Scientist: The surface this 72-residue minibinder covers combines a loop near the target's N-terminus with neighbouring helices, including a stretch near the C-terminus. The target is a pesticin C-terminal domain-containing protein from Enterobacterales.

The target sequence is: MLEPKEGLLTFRAEGNNLAGSRYYSRKLHWPGVASKCNTYGSGVTFGRGYDMKHRSAGEIIADLTFAGIPLDEAKKIAGGAHKSHCAASEFVKNNKGSTIELTEHQQLRLFEKVYARYVKDSIRFYNKYKKQDSVSWDKIPPALKEVFVDMKYQGAMSREMVPVFGRNNKDYVIKLIRNNPDIMLHESARCRIPYIQRYVK

The starting binder is: MEYMLIPKFKDEDGNYIPSYYDENGKERGAYFTPEQFKKIDFEKGLFKISDFPKENFKDPDLKKIKNLERLR

A model of the two together, with the target as the first chain:
Amino acid sequence: MLEPKEGLLTFRAEGNNLAGSRYYSRKLHWPGVASKCNTYGSGVTFGRGYDMKHRSAGEIIADLTFAGIPLDEAKKIAGGAHKSHCAASEFVKNNKGSTIELTEHQQLRLFEKVYARYVKDSIRFYNKYKKQDSVSWDKIPPALKEVFVDMKYQGAMSREMVPVFGRNNKDYVIKLIRNNPDIMLHESARCRIPYIQRYVK
Amino acid sequence: MEYMLIPKFKDEDGNYIPSYYDENGKERGAYFTPEQFKKIDFEKGLFKISDFPKENFKDPDLKKIKNLERLR
Repeated sequence: MLEPKEGLLTFRAEGNNLAGSRYYSRKLHWPGVASKCNTYGSGVTFGRGYDMKHRSAGEIIADLTFAGIPLDEAKKIAGGAHKSHCAASEFVKNNKGSTIELTEHQQLRLFEKVYARYVKDSIRFYNKYKKQDSVSWDKIPPALKEVFVDMKYQGAMSREMVPVFGRNNKDYVIKLIRNNPDIMLHESARCRIPYIQRYVK
Repeated sequence: MEYMLIPKFKDEDGNYIPSYYDENGKERGAYFTPEQFKKIDFEKGLFKISDFPKENFKDPDLKKIKNLERLR
């Protein structure tokens, strides 16, 4: 498998290379249940969590062509821009069979481009809400940075959590995860605690 | 050799379909009953293939599973 240079935690948590399911990451997909589509606010999704709900068609085309997708294919996929709920479900139903499958290399390039944006936003967010005694971002171990960015990627990071990372101690981050029900709800699928335990000394 | 299991799906009978990356770095599926799945220490996140029957690690045929639930 091609691995990202950073963000392995997020890459492995988002999507999969297991062909045969309607959730297969390398084809256009929608993560909700079609019969209850009005209850699922997810957008049209491609690759490793590339959700088009809040992306313009122009942004989607630029990201997909950067990843190596031909322009005419990228334009078709960009029809998913700003769709959610039943509109996203219907778009995937109508277009999955006629849109390309990402190669593993294209999936990786798309992820790395998008992940880099989340890294930049994470640094901005950390610096905005860190305390005077918080360490600089550069002092945080790579795997803890990746957990921070994963929480941003998922939309689970709040400003109150920033000082916990600022203490630069893996045990406090693990305690944060265990003690927050909304974060723990997703822990089995995101596997943040074992990532910290394996990669942070 | 130890591997990390990452839960991806559940079938309509409550069996779990996690993924893992094999020794060649390829993402594989596995198929576990709920009882077998409980043996895995998710906070450490590691398992040995020898801890479970060999049959558990044959890639499941996801096309044949109609009501596959995505774990989030």

Colleague: Every structure and binding outcome here comes from prediction, and nothing is measured. Each step mutates the best design so far and is judged against it.

Scientist: Is p.Glu43Ser, in a binder loop, tolerated without loss of predicted affinity?

Colleague: No, predicted affinity drops, so glutamate stays. Binder Glu43 forms a salt bridge with target Arg178 and rests against target Ile193. Serine is short and neutral, so it probably supplies neither interaction, though the variant cannot be placed reliably on the target.

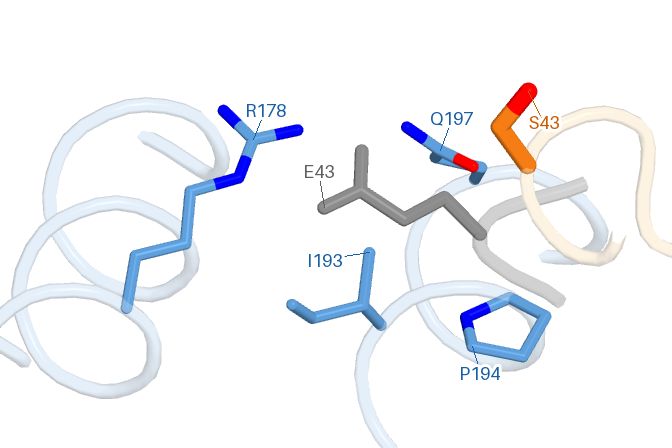
The p.Glu43Ser variant is laid onto the earlier design's pose, with the old side chain gray, the new one orange, and target Arg178, Ile193, Pro194 and Gln197 blue. Only one of the repeated predictions is pictured each time, with dashes for its possible hydrogen bonds; only those that persist from model to model count as bonds in the text.

Scientist: Is binding diminished in the p.Lys8Leu/p.Leu62Ser/p.Leu68Ile/p.Arg70Ala variant?

Colleague: Yes, predicted binding is greatly diminished, and the set is dropped. Lys8, on the binder's first strand, hydrogen-bonds to the target backbone at Arg12 and Gly15, which a leucine side chain cannot do. In the binder's loops, Leu62 covers target Leu18, Gly20 and Ser21, Leu68 grazes target Ser21 to Tyr23, and Arg70 leans on target Tyr23 and Pro31. Serine and alanine offer less packing surface, but the variant has no dependable binding mode and no single mutation can be blamed.

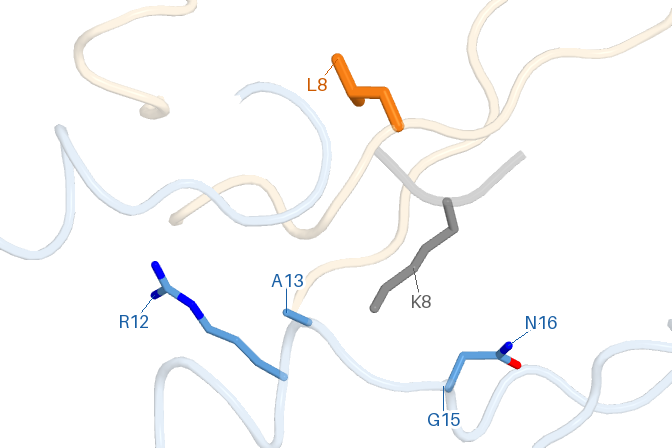
The p.Lys8Leu mutation is shown with the variant laid onto the earlier pose, beside target Arg12, Ala13, Gly15 and Asn16.

Scientist: Does p.Met4Leu/p.Tyr21Ile/p.Phe42Arg/p.Leu71Asp give better affinity than the best design so far has?

Colleague: No, much poorer predicted affinity, so none is kept. Binder Tyr21, on the second strand, lies against target Arg12. In the binder's loops, Met4 meets target Pro194, Phe42 brushes that proline, and Leu71 just reaches target Ala189. Removing aromatic rings and putting charges beside nonpolar residues may both cost something, but the new pose is too uncertain to tell.

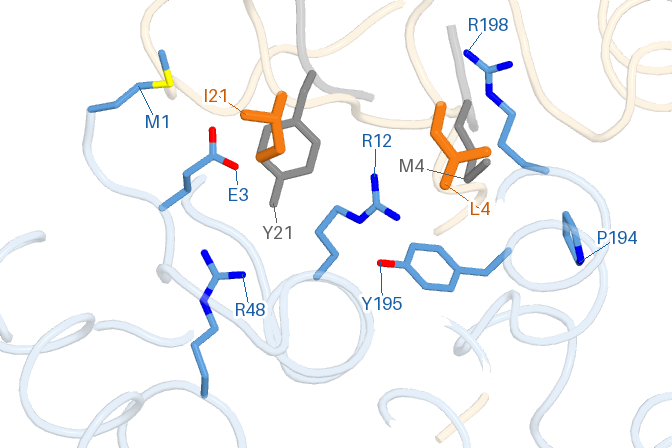
The p.Met4Leu/p.Tyr21Ile mutations are shown with target residues including Arg12, Arg48, Pro194 and Arg198.

Scientist: Is p.Glu43Phe tolerated without loss of affinity?

Colleague: No, the predicted loss is large, and glutamate stays. Phenylalanine could in principle lie against target Ile193, but it cannot pair with the charge of target Arg178 as glutamate does. No convincing complex emerges. Together with the serine result, this suggests that the carboxylate matters and that nonpolar bulk is no substitute.

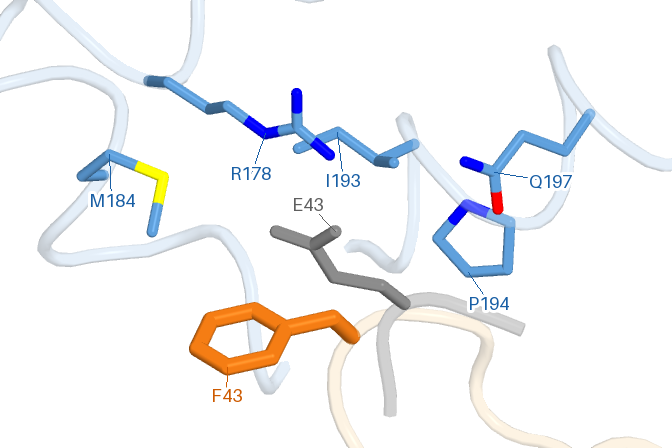
The p.Glu43Phe variant is overlaid on the earlier pose, near target Arg178, Met184 and Ile193.

Scientist: Is binding diminished with p.Phe9Ile/p.Lys26Arg/p.Glu43Phe/p.Lys63Asn?

Colleague: Yes, computed binding is sharply diminished, and the set is discarded. Phe9, on the binder's first strand, sits against target Asn16 and Tyr23, and binder loop residue Lys63 meets target Gly20. Lys26, on the binder's third strand, has no consistent partner. The variant's placement is unresolved, and since p.Glu43Phe alone causes a large drop, we learn little about the other three mutations.

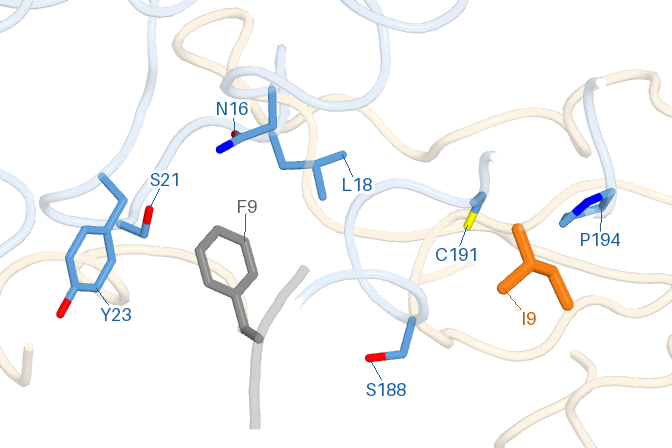
The p.Phe9Ile mutation is shown with the variant overlaid on the earlier pose, among target residues including Asn16, Leu18, Ser21 and Tyr23.

Scientist: Does p.Arg28Lys, on the third strand, give this binder better affinity?

Colleague: No, far poorer predicted affinity, so arginine stays. Binder Arg28 only skims target Leu18, and lysine keeps the positive charge, yet the variant finds no reliable pose. The contacts do not explain this.

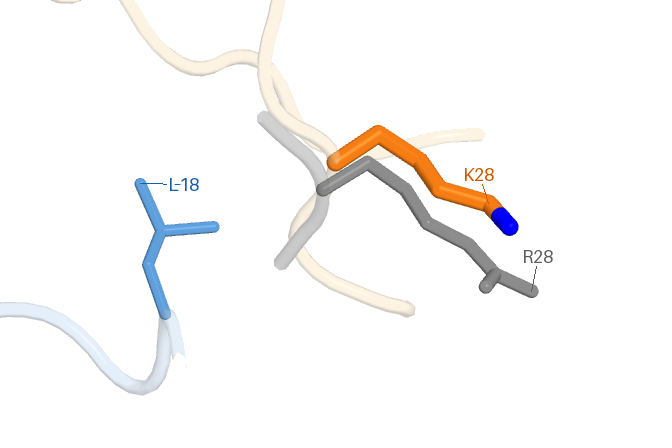
The p.Arg28Lys mutation is shown beside target Leu18.

Scientist: Can the binder tolerate p.Met4Asp without losing affinity?

Colleague: No, predicted affinity falls steeply, and methionine stays. Binder Met4 lays a flexible, nonpolar side chain on the ring of target Pro194. Aspartate is shorter and costly to take out of water, so it plausibly suits that surface badly. Its own contacts cannot be assigned with confidence.

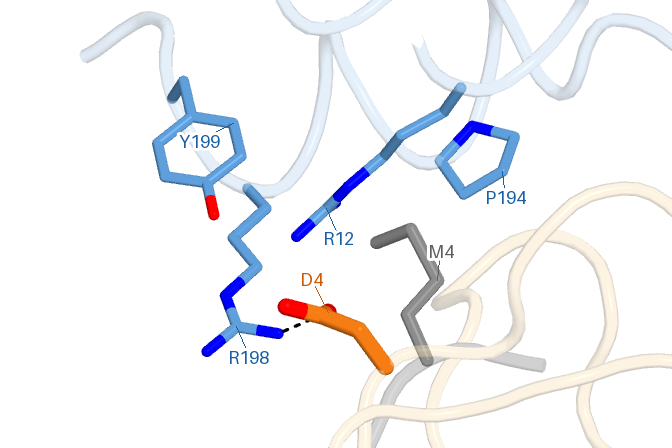
The p.Met4Asp mutation is shown with target Arg12, Pro194, Arg198 and Tyr199.

Scientist: Is binding diminished by p.Asn24Lys, in a binder loop?

Colleague: No; predicted binding is enhanced, and this becomes the best design so far. Binder Asn24 makes glancing contact with target Met1, while the lysine has no persistent target partner. It adds length and a positive charge, but no direct contact accounts for the gain.

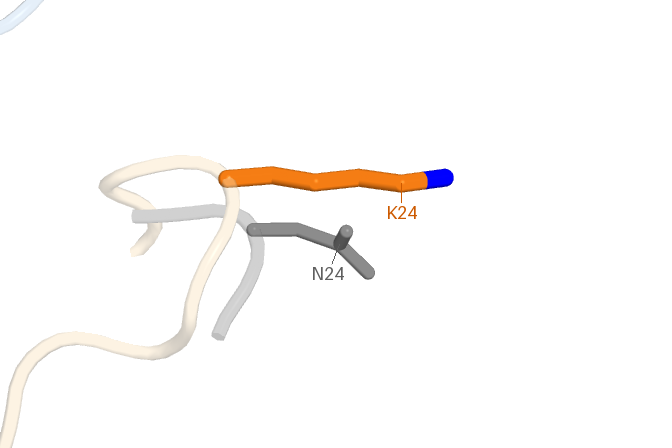
The p.Asn24Lys mutation is shown with no target residue close enough to draw.

Scientist: Does p.Phe9Asp give better affinity than that design has?

Colleague: No, poorer predicted affinity, so phenylalanine stays. Its ring lies against target Asn16 and Tyr23. The aspartate instead sits by target Ser21 and Arg22, hydrogen-bonding to the serine and to the arginine's backbone. Other contacts shift too: binder Lys8 trades its packing against target Asn16 for Tyr23, and binder Glu27 stops resting on target Asn17. The new polar bonds apparently do not make up for the aromatic packing and the original arrangement.

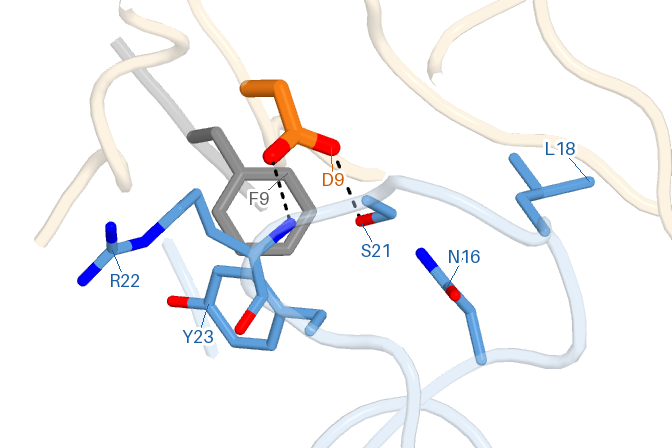
The p.Phe9Asp mutation is shown with target Asn16, Leu18, Ser21, Arg22 and Tyr23.

Scientist: Is p.Lys8Gln tolerated without loss of affinity?

Colleague: No, a large loss is predicted, and lysine stays. In the best design so far, binder Lys8 hydrogen-bonds to the backbone of target Arg12, Ala13 and Gly15 and lies along target Asn16. It also sits near the positive target Arg48. Glutamine would remove that repulsion, yet it gives no trustworthy pose. Lysine's ammonium group probably suits the backbone carbonyls where the target helix ends well enough to outweigh the nearby charge.

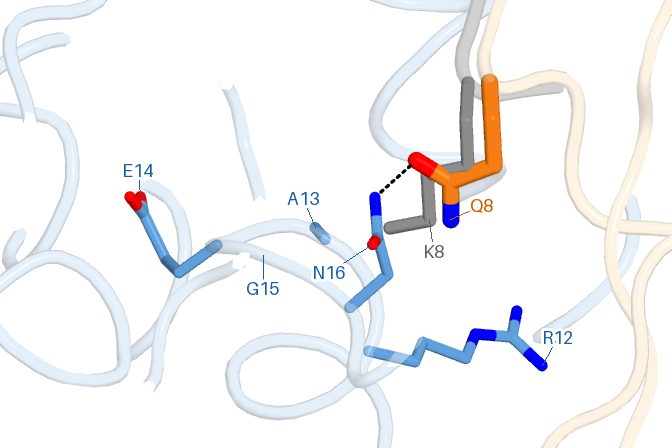
The p.Lys8Gln mutation is shown with target Arg12 through Asn16.

Scientist: Is binding diminished in the p.Leu62Ile variant?

Colleague: Yes, modelled binding is greatly diminished, so leucine stays. Binder Leu62 fits against Leu18, Gly20 and Ser21 of the target loop, whereas the variant cannot be confidently positioned. Isoleucine is just as large and similarly nonpolar but branches closer to the backbone, which suggests that shape matters here.

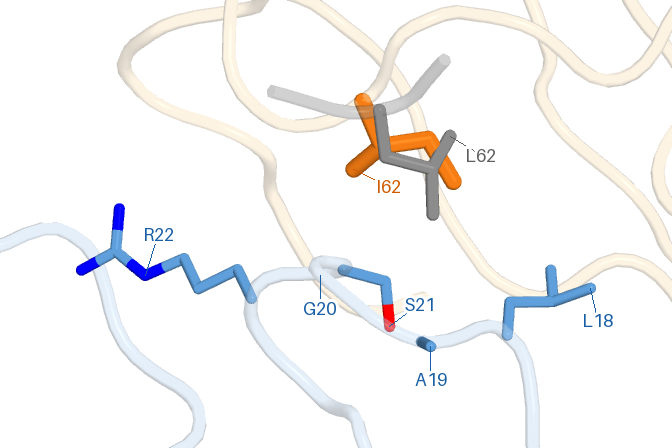
The p.Leu62Ile mutation is shown with target Leu18 through Arg22.

Scientist: Does p.Arg72Leu, at the binder's C-terminus, give better affinity?

Colleague: No, much poorer predicted affinity, and arginine stays. Binder Arg72 hydrogen-bonds to target His186 through its own backbone. Leucine could in principle keep that bond, so this contact explains neither the drop nor the variant's uncertain placement.

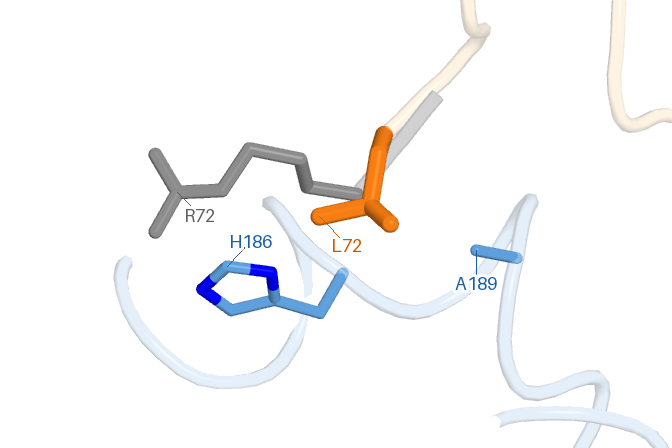
The p.Arg72Leu mutation is shown with target His186 and Ala189.

Scientist: Is p.Glu43Met tolerated with affinity intact?

Colleague: No, computed affinity falls a long way, and glutamate stays. Methionine has a similar reach but cannot form the salt bridge to target Arg178, and the complex is poorly defined. Small, aromatic and flexible neutral replacements all fare worse, which points to the missing carboxylate as the common cause.

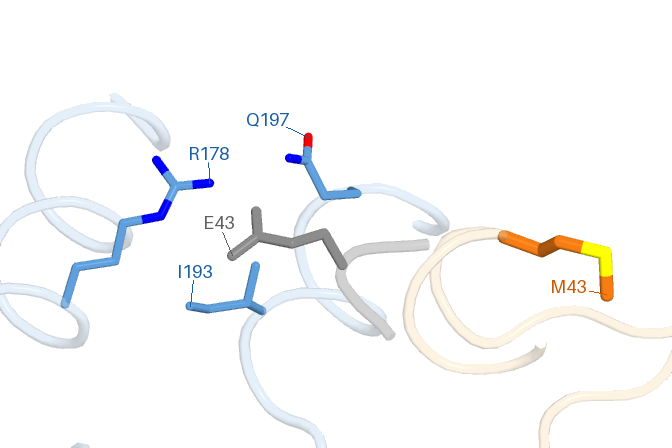
The p.Glu43Met variant is laid onto the earlier pose, near target Arg178, Ile193 and Gln197.

Scientist: Is binding diminished by p.Pro18Ala, on the binder's second strand?

Colleague: No; predicted binding is enhanced, and the mutation is carried forward with p.Asn24Lys. Binder Pro18 grazes target Leu18, and the alanine makes no lasting target contact. Elsewhere, binder Ile6 gains packing against target Cys191, binder Glu27 meets target Leu18, and the backbone of binder Leu68 hydrogen-bonds to target Tyr23. Binder Met4 loses contact with target Arg12, and binder Lys63 loses a backbone hydrogen bond with target Gly20. Alanine supplies the backbone NH that proline lacks and allows more conformations, so it may help indirectly by letting the strand settle.

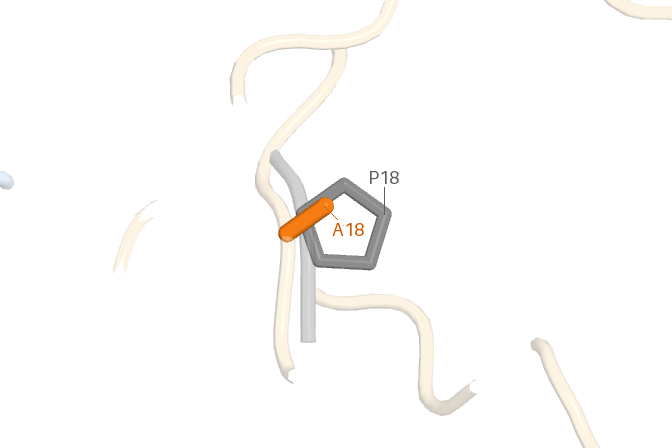
The p.Pro18Ala mutation is shown with no target residue near enough to draw.

Scientist: Does p.Tyr21Phe/p.Phe42Gly/p.Gly45Arg/p.Glu69Arg give better affinity than the best design so far has?

Colleague: Yes, better predicted affinity, and all four are kept. Binder residue 21 loses its hydroxyl but keeps its ring against target Arg12, exchanging target Met1 for Phe11. In a binder loop, Gly45 only brushes target Pro194, whereas Arg45 lies against target Cys191 and Pro194 and hydrogen-bonds to the backbone of target Ser188. Arginine's long stem and polar tip suit that dual role. Binder Gly42 gives up the phenylalanine's light touch on target Pro194, and binder loop position 69 has no regular partner before or after.

Elsewhere, binder Lys24 gains a backbone-to-backbone hydrogen bond with target Leu2, binder Lys26 a salt bridge with target Glu104, and binder Glu43 a hydrogen bond to target Gln197. Binder Glu27 and Glu43 lose their packing against target Leu18 and Ile193 respectively, and binder Leu68 loses its bond to target Tyr23. The binder's Phe21 and Arg45 are plausible contributors, but no variant isolates any of the four mutations.

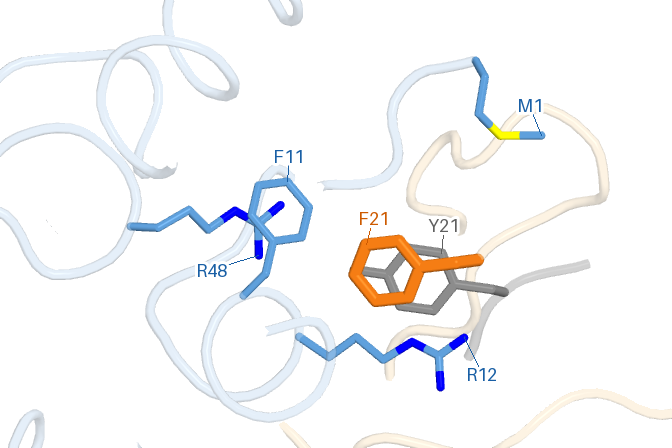
The p.Tyr21Phe mutation is shown with target Met1, Phe11, Arg12 and Arg48.

Scientist: Which design comes out best overall?

Colleague: The one carrying p.Pro18Ala/p.Tyr21Phe/p.Asn24Lys/p.Phe42Gly/p.Gly45Arg/p.Glu69Arg. It is predicted to bind far better than the starting binder, and its interface is modelled with confidence.

Its sequence is: MEYMLIPKFKDEDGNYIASYFDEKGKERGAYFTPEQFKKIDGEKRLFKISDFPKENFKDPDLKKIKNLRRLR

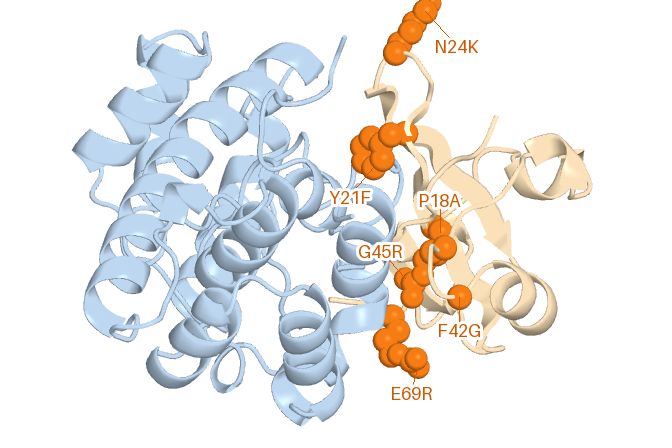
The whole final complex is shown with the target pale blue, the binder pale orange, and side chains that differ from the start as orange spheres.

Scientist: So what does this target want from a binder?

Colleague: Along the target's N-terminal helix and loop, the predictions favor a binder with lysine at position 8 to bond to the backbone, aromatic rings at 9 and 21 for packing, and the particular shape of leucine at 62. Binder Ile6 adds nonpolar contact and binder Glu27 pairs with target Arg48, though neither is varied.

Toward the target's C-terminus, they favor methionine over aspartate at binder position 4, against target Pro194. They also favor binder Glu43, which pairs with target Arg178 in earlier models and bonds to target Gln197 in the final one. Binder Arg45 fits beside target Ser188, Cys191 and Pro194, although its support comes only from a combined step. At the margins, the binder does better with Ala18 and Lys24.

The predictions argue against neutralizing binder Lys8 or Glu43, and against putting aspartate at its packing positions 4 and 9. They also favor keeping binder Arg28 and Arg72, for reasons the contacts leave open. A conservative mutation is not necessarily safe here, since p.Arg28Lys and p.Leu62Ile each bring a large predicted loss.